Reshaping an antibody against a B box-type domain-containing protein

A histidine on a helix of the target, a B box-type domain-containing protein, offers an antibody a ring that can both stack and form hydrogen bonds. Acidic residues follow it along the helix, and a phenylalanine stands on a separate strand.

Target sequence: MIKEEKRTQQISVYHRHCDVCDKEIPKGMLCSRAVCEICGIDLCESCIGFEVNTSGDYREVYCKSCWDIGEQYRPAIHLLESSIDKLYEKWHKECKENNEDEKS

Starting antibody Fv: VH: QVQLKQSGAELMKPGASVKISCKATGYSFTSNIFEWVKQRPGHGLEWIGEIDPSNGYTNYNEKFKGKATLTADTSSNTAYMQLSSLTSEDSAVYYCARIKRARLFRGESYIIAFWGQGTSVTVSS VL: DIQLTQSPASLSASVGETVTITCRASGNVSYYLAWYQQKQGKSPQLLVYNADVLEDGVPSRFSGSGSGTQYSLKINSLQPEDFGNYYCQHDLRYPRTFGGGTKLELK

This is the structural model for those sequences.
Amino acid sequence: MIKEEKRTQQISVYHRHCDVCDKEIPKGMLCSRAVCEICGIDLCESCIGFEVNTSGDYREVYCKSCWDIGEQYRPAIHLLESSIDKLYEKWHKECKENNEDEKS
Amino acid sequence: QVQLKQSGAELMKPGASVKISCKATGYSFTSNIFEWVKQRPGHGLEWIGEIDPSNGYTNYNEKFKGKATLTADTSSNTAYMQLSSLTSEDSAVYYCARIKRARLFRGESYIIAFWGQGTSVTVSS
Amino acid sequence: DIQLTQSPASLSASVGETVTITCRASGNVSYYLAWYQQKQGKSPQLLVYNADVLEDGVPSRFSGSGSGTQYSLKINSLQPEDFGNYYCQHDLRYPRTFGGGTKLELK
Repeated sequence: MIKEEKRTQQISVYHRHCDVCDKEIPKGMLCSRAVCEICGIDLCESCIGFEVNTSGDYREVYCKSCWDIGEQYRPAIHLLESSIDKLYEKWHKECKENNEDEKS
Repeated sequence: QVQLKQSGAELMKPGASVKISCKATGYSFTSNIFEWVKQRPGHGLEWIGEIDPSNGYTNYNEKFKGKATLTADTSSNTAYMQLSSLTSEDSAVYYCARIKRARLFRGESYIIAFWGQGTSVTVSS
Repeated sequence: DIQLTQSPASLSASVGETVTITCRASGNVSYYLAWYQQKQGKSPQLLVYNADVLEDGVPSRFSGSGSGTQYSLKINSLQPEDFGNYYCQHDLRYPRTFGGGTKLELK
């Protein structure tokens, strides 16, 4: 005699909500999570203050509050980053000019 | 110094298709991504899209989806743009370009830096 | 989409004058802005990127400035070769967009 046994299992279902506007953030294979890089809050697309793509499908996002606080620092950060780039460009250009001169 | 050479001017009839080539030569420190830009008199510059020849990945301006098709041949370092179902609205100069990368705020900016000479496409009835 | 509005649309000036062209973005582009020069019958040429970084080989009389939604290109002591069209362009997010252009003419 085969007898049936029924079991009930509780499964946690998690819903991500925007920490700024409290709207539910959609789930899906193509949806990417948006979390502020500084304060760690969850963001919907409309509440992202700033985003930058760093490689492929990865992005860095910032909430508006954290981004706005950074305004006083951004000119100096930008100057330093562009100075690093200019040094690399100068180094590489001098190497290429030297190699071209030696070949001739 | 990256140089971009585009194929020559095209005179086309409405409804036809045209394929423009863009060959990159020379030394580059920057990305291999090819950019495409449209310029009509009186309409300024419009970004069409881009292609990474290393993996074939593309991004299109929504305005040009279905109109433009970007392809690339990594072995010859040549990018192609095909324009389909030509109309008078497609008469323009088309530029290919290459980007350079620069640091900006822990990431990179992707600057359109090296331009081809342009390809004139004229669509007449 | 981020839209860029350039002003003025055209500008007449004499050799030796200093001019300023502005570019207003519909959203914060956070220094992701470039300036291009295009002379009659030629391809655009990069002048300034990342708002204020001068491209190699561009004369120092050109300078960029701005932040947020408002950016400017300044040309000190205009030279005869500076007349032509100028465009701003952002690369913050897709799609990349250009300003409507500014035609700089000899007075």

Numbering runs sequentially along each chain, not by an antibody scheme. All structures and outcomes here are computed predictions, and no binding has been measured.

At the start, the target's histidine, H78, meets both antibody chains. The heavy-chain CDR-H3 loop lies along the helix, while light-chain CDR-L1 and CDR-L3 touch target F50. Each round edits the incumbent, the best design so far.

Round 1 pairs heavy-chain F105→Y with light-chain L54→D, and the variant ranks lower. In the incumbent, F105 rests against target W67, R74 and H78, and the backbone of L54 bonds to target K86. Both edits add polarity, but the model cannot place the variant reliably, so neither can be singled out.

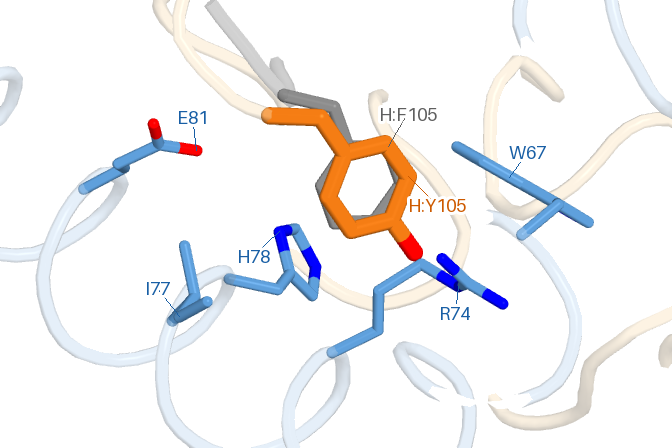
Heavy-chain F105→Y near target W67, R74 and H78, with the old side chain gray, the new one orange and target residues blue. These views use one predicted model apiece and draw its polar contacts as dashes; the text follows the consensus of the predictions, so the two can differ.

Round 2 makes light-chain S30→R, which is less likely to bind, by the model. The small CDR-L1 serine sits against target F50. No dependable pose emerges with arginine, whose length and charge may be hard to accommodate there.

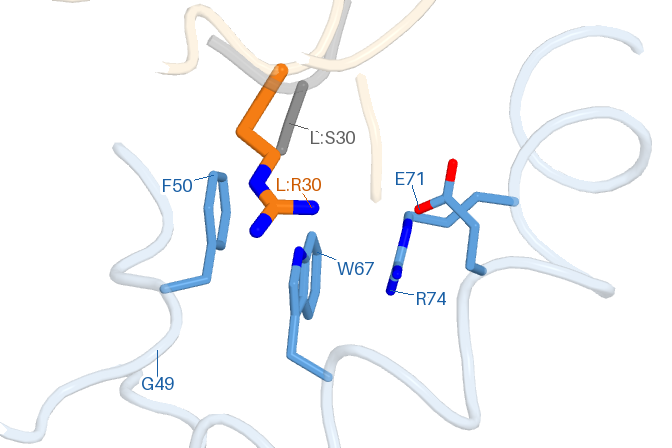
Light-chain S30→R beside target F50, W67 and R74.

Round 3 combines light-chain N28→V and Y31→G and comes out behind in the prediction. N28 only grazes target W67 and E71, whereas Y31 leans on H78. Removing that ring and loosening the loop is a plausible cost, though the edits come together and the new pose is uncertain.

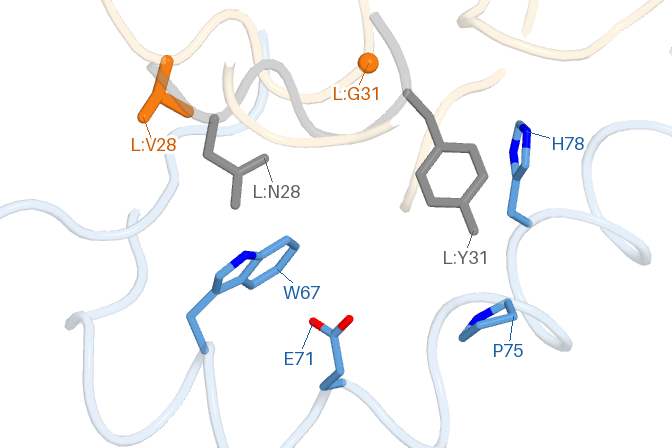
Light-chain N28→V and Y31→G near target W67, E71 and H78.

In round 4, heavy-chain F105→D with light-chain Y32→K ranks lower. Both edits replace an aromatic ring with a charge, one facing target W67, R74 and H78, the other facing F50. Burying charges against rings can be costly, but without a trustworthy pose this remains an inference.

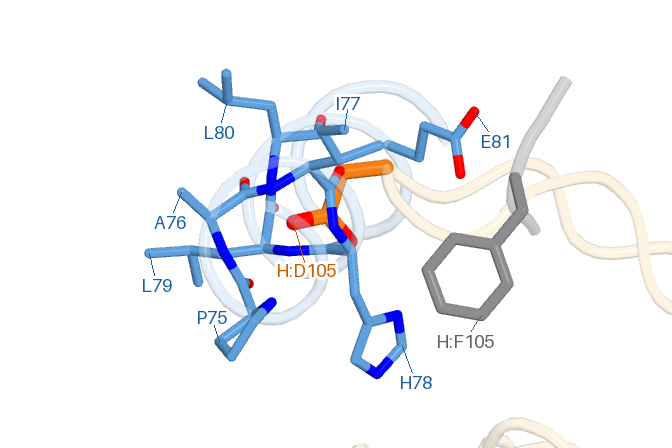
Heavy-chain F105→D near target I77, H78 and E81, with the variant laid onto the earlier pose.

Round 5 tries light-chain L92→V, and the design is far more likely to bind, by the model. Leucine at this CDR-L3 position touches target F50. Valine keeps that contact, adds V52 and forms a backbone-to-backbone hydrogen bond with N53. The shorter, branched side chain probably lets the loop settle closer to the strand.

The heavy chain adjusts too. Its E108 and Y110 now engage target T54, and its F105 leaves H78. Heavy-chain R106 trades a salt bridge with target E60 for one with E37 and loses its backbone bond to E81. This variant becomes the incumbent.

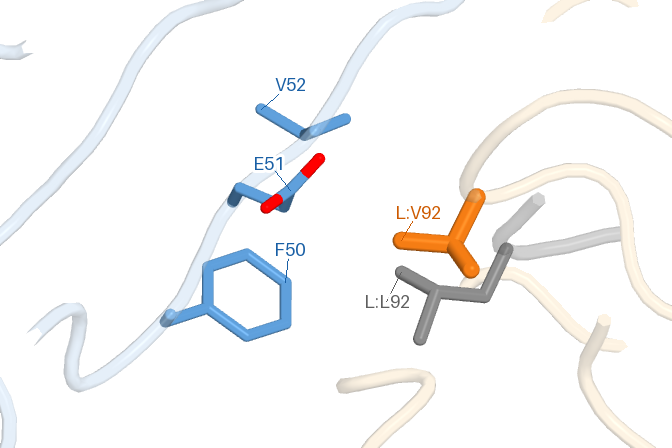
Light-chain L92→V beside target F50, E51 and V52.

Round 6 brings heavy-chain L104→Q and light-chain N28→L, and the pair falls far behind in the prediction. L104 lies against target H78, which the more polar glutamine only brushes. Light-chain position 28, by now on target F50, moves to D68 and E71, acidic company for a leucine. The pose shifts, and heavy-chain R103 loses its packing on target I84 and D85 and its backbone bond to D85. Either edit could drive this movement.

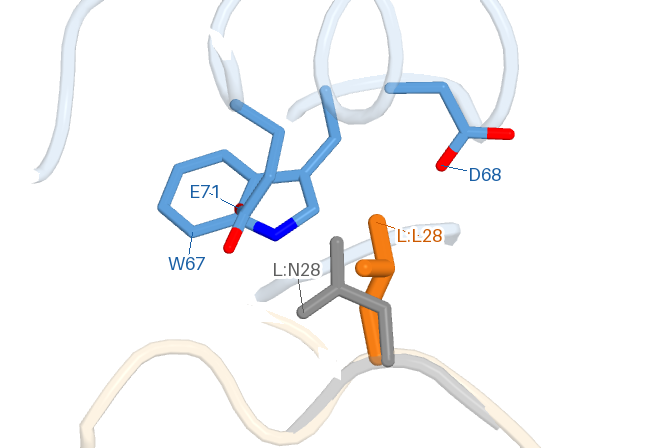
Light-chain N28→L near target W67, D68 and E71, with the old binder laid onto the new pose.

Round 7, heavy-chain Y27→D, leaves the ranking about level. This CDR-H1 tyrosine now only skims target K96, and aspartate finds no lasting partner despite its opposite charge. The position appears peripheral, and the incumbent stays.

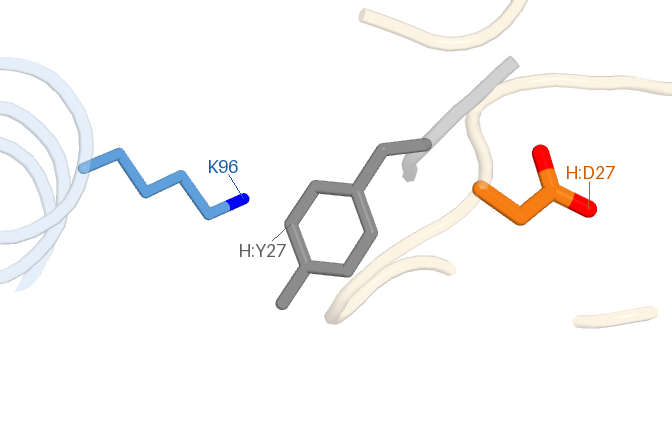
Heavy-chain Y27→D near target K96.

Round 8 makes light-chain Y32→W and V92→F, and the variant ranks far lower. In the incumbent, Y32 covers target V52 and T54, while V92 fits against F50 and V52. The variant has no reliable pose. Enlarging both residues may crowd the strand, consistent with valine outperforming leucine at position 92.

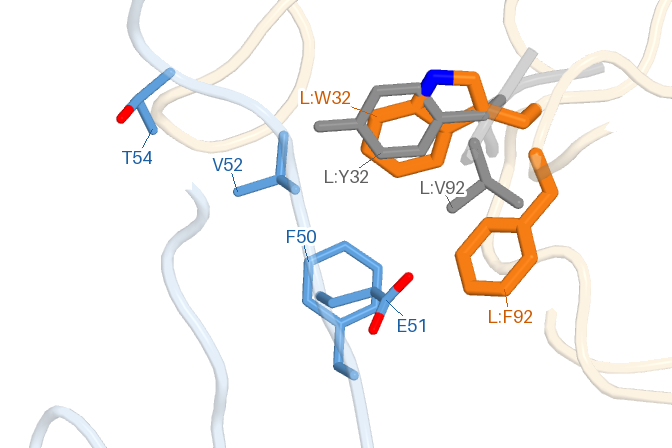
Light-chain Y32→W and V92→F near target F50, V52 and T54.

With heavy-chain R103→F and light-chain R93→P, round 9 is far less likely to bind, by the model. R103 stretches across target E81, I84, D85 and Y88 and forms a salt bridge with D85. Phenylalanine keeps the backbone bond to D85 and much of the packing, but loses the bridge and Y88. Proline still touches target E51 but cannot replace the hydrogen bond from R93 to that residue's backbone. Both losses may contribute.

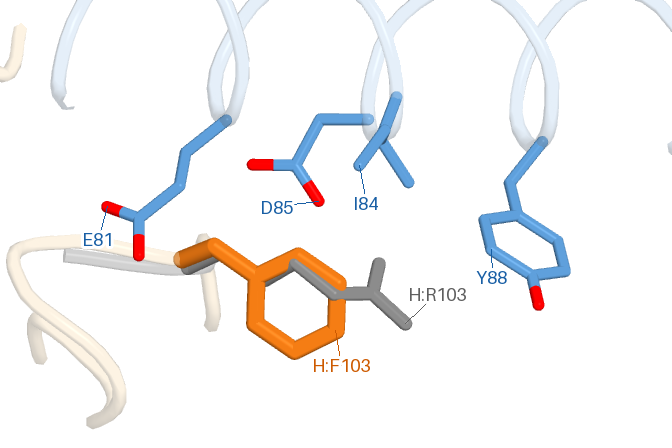
Heavy-chain R103→F beside target E81, I84, D85 and Y88.

Round 10 joins heavy-chain R106→G to light-chain Y94→F and comes out ahead in the prediction. Glycine gives up the salt bridge to target E37 but restores the backbone bond to E81, perhaps through its flexibility. Phenylalanine, lacking tyrosine's hydroxyl, touches target T54 as well as G56, and light-chain Y32 regains F50. The credit cannot be divided, and both edits pass into the new incumbent.

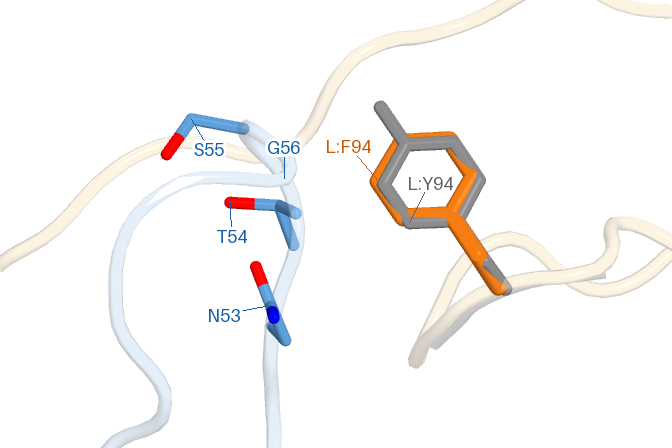
Light-chain Y94→F beside target T54, S55 and G56.

Round 11, heavy-chain I33→Y with light-chain S30→G, ranks about the same. Heavy-chain position 33 makes no stable target contact with either side chain. Glycine gives up most of serine's contact with target F50 and W67, at no evident cost in this pairing. Neither edit is kept.

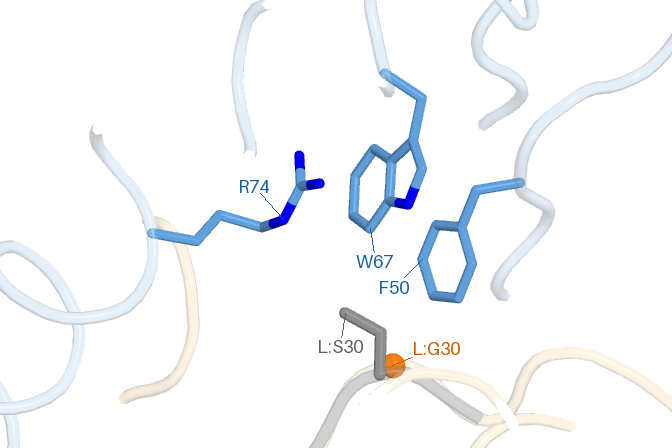
Light-chain S30→G near target F50, W67 and R74.

Round 12 tests light-chain D52→Y, which ranks lower. The CDR-L2 aspartate forms a hydrogen bond with target H78. Tyrosine instead lies against that ring and bonds to the backbone of L79. Since the added packing does not compensate, H78 seems to prefer a compact, acidic partner here.

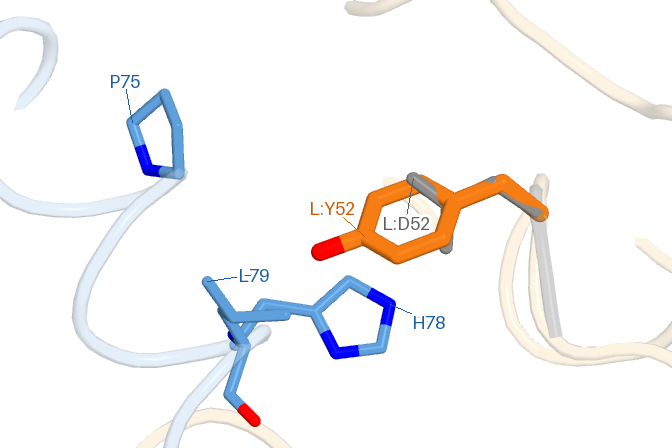
Light-chain D52→Y beside target P75, H78 and L79.

In round 13, heavy-chain Y57→K and E108→S finish about even with the incumbent, which stays. The CDR-H2 tyrosine only glances off target S55 and G56, whereas lysine bonds to the backbone of S55 and forms a salt bridge with target D57. Serine loses the backbone bond from E108 to target T54. A gain and a loss might be cancelling.

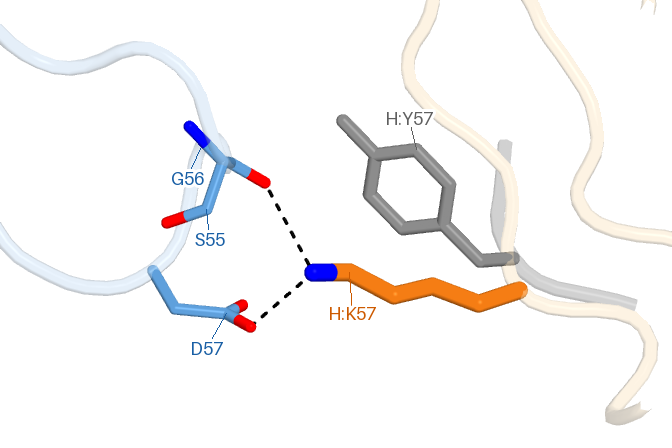
Heavy-chain Y57→K near target S55, G56 and D57.

Round 14 takes heavy-chain Y57→K alone, and again the ranking hardly moves. Lysine makes the same bonds, while light-chain F94 slips off target T54. Cancellation now looks a weaker explanation for round 13, as both edits seem roughly neutral. Salt bridges exposed to water often add little, which may apply here. The edit is not kept.

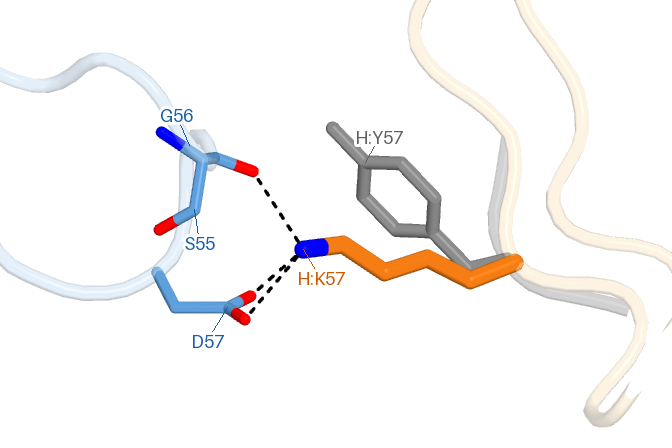
Heavy-chain Y57→K on its own, beside target S55, G56 and D57.

Round 15 combines heavy-chain R103→W with light-chain V53→T and lands far behind in the prediction. Tryptophan keeps target E81, I84 and the backbone bond to D85, but loses the salt bridge and Y88. Threonine gains a hydrogen bond to target S82, which valine only grazes, and some contacts with T54 disappear. The echo of round 9 points to the arginine, although neither round isolates it.

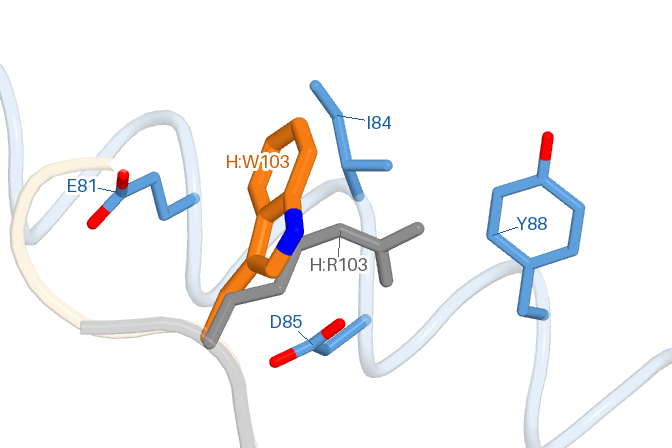
Heavy-chain R103→W beside target E81, I84, D85 and Y88.

The best design is therefore the incumbent from round 10, carrying light-chain L92→V and Y94→F and heavy-chain R106→G. It ranks far higher than the start, though the model is only moderately confident of its interface.

Final antibody Fv: VH: QVQLKQSGAELMKPGASVKISCKATGYSFTSNIFEWVKQRPGHGLEWIGEIDPSNGYTNYNEKFKGKATLTADTSSNTAYMQLSSLTSEDSAVYYCARIKRARLFGGESYIIAFWGQGTSVTVSS VL: DIQLTQSPASLSASVGETVTITCRASGNVSYYLAWYQQKQGKSPQLLVYNADVLEDGVPSRFSGSGSGTQYSLKINSLQPEDFGNYYCQHDVRFPRTFGGGTKLELK

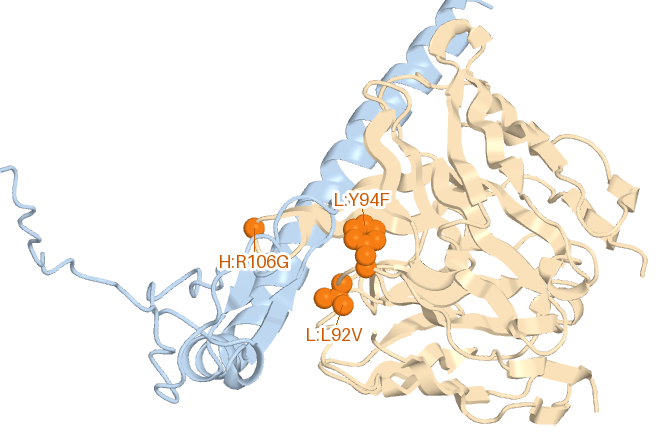
The whole final complex, with the target pale blue, the binder pale orange and side chains that differ from the start as orange spheres.

The predictions favor a binder that holds both the target's strand and its helix. Along target F50 to G56, the clearest preference is a compact hydrophobic residue, valine, at light-chain 92, with its backbone bonded to N53. Around it, the favored design has aromatic rings at light-chain 32 and 94, arginine at 93 and a small residue at 30.

On the helix, the predictions favor aspartate at light-chain 52 for target H78, flanked by light-chain Y31 and heavy-chain L104. They also favor arginine at heavy-chain 103 for target D85, phenylalanine at 105 against R74, and glycine at 106 with its backbone bonded to E81, although the evidence for these residues and the flanking pair comes from combined edits.

The changes to avoid, by the model, are arginine at light-chain 30, tyrosine at light-chain 52 and, more tentatively, extra bulk against the strand, charges in place of contacting rings, and rings in place of heavy-chain R103. Adding charges at the rim, at heavy-chain 27 or 57, brings no predicted gain.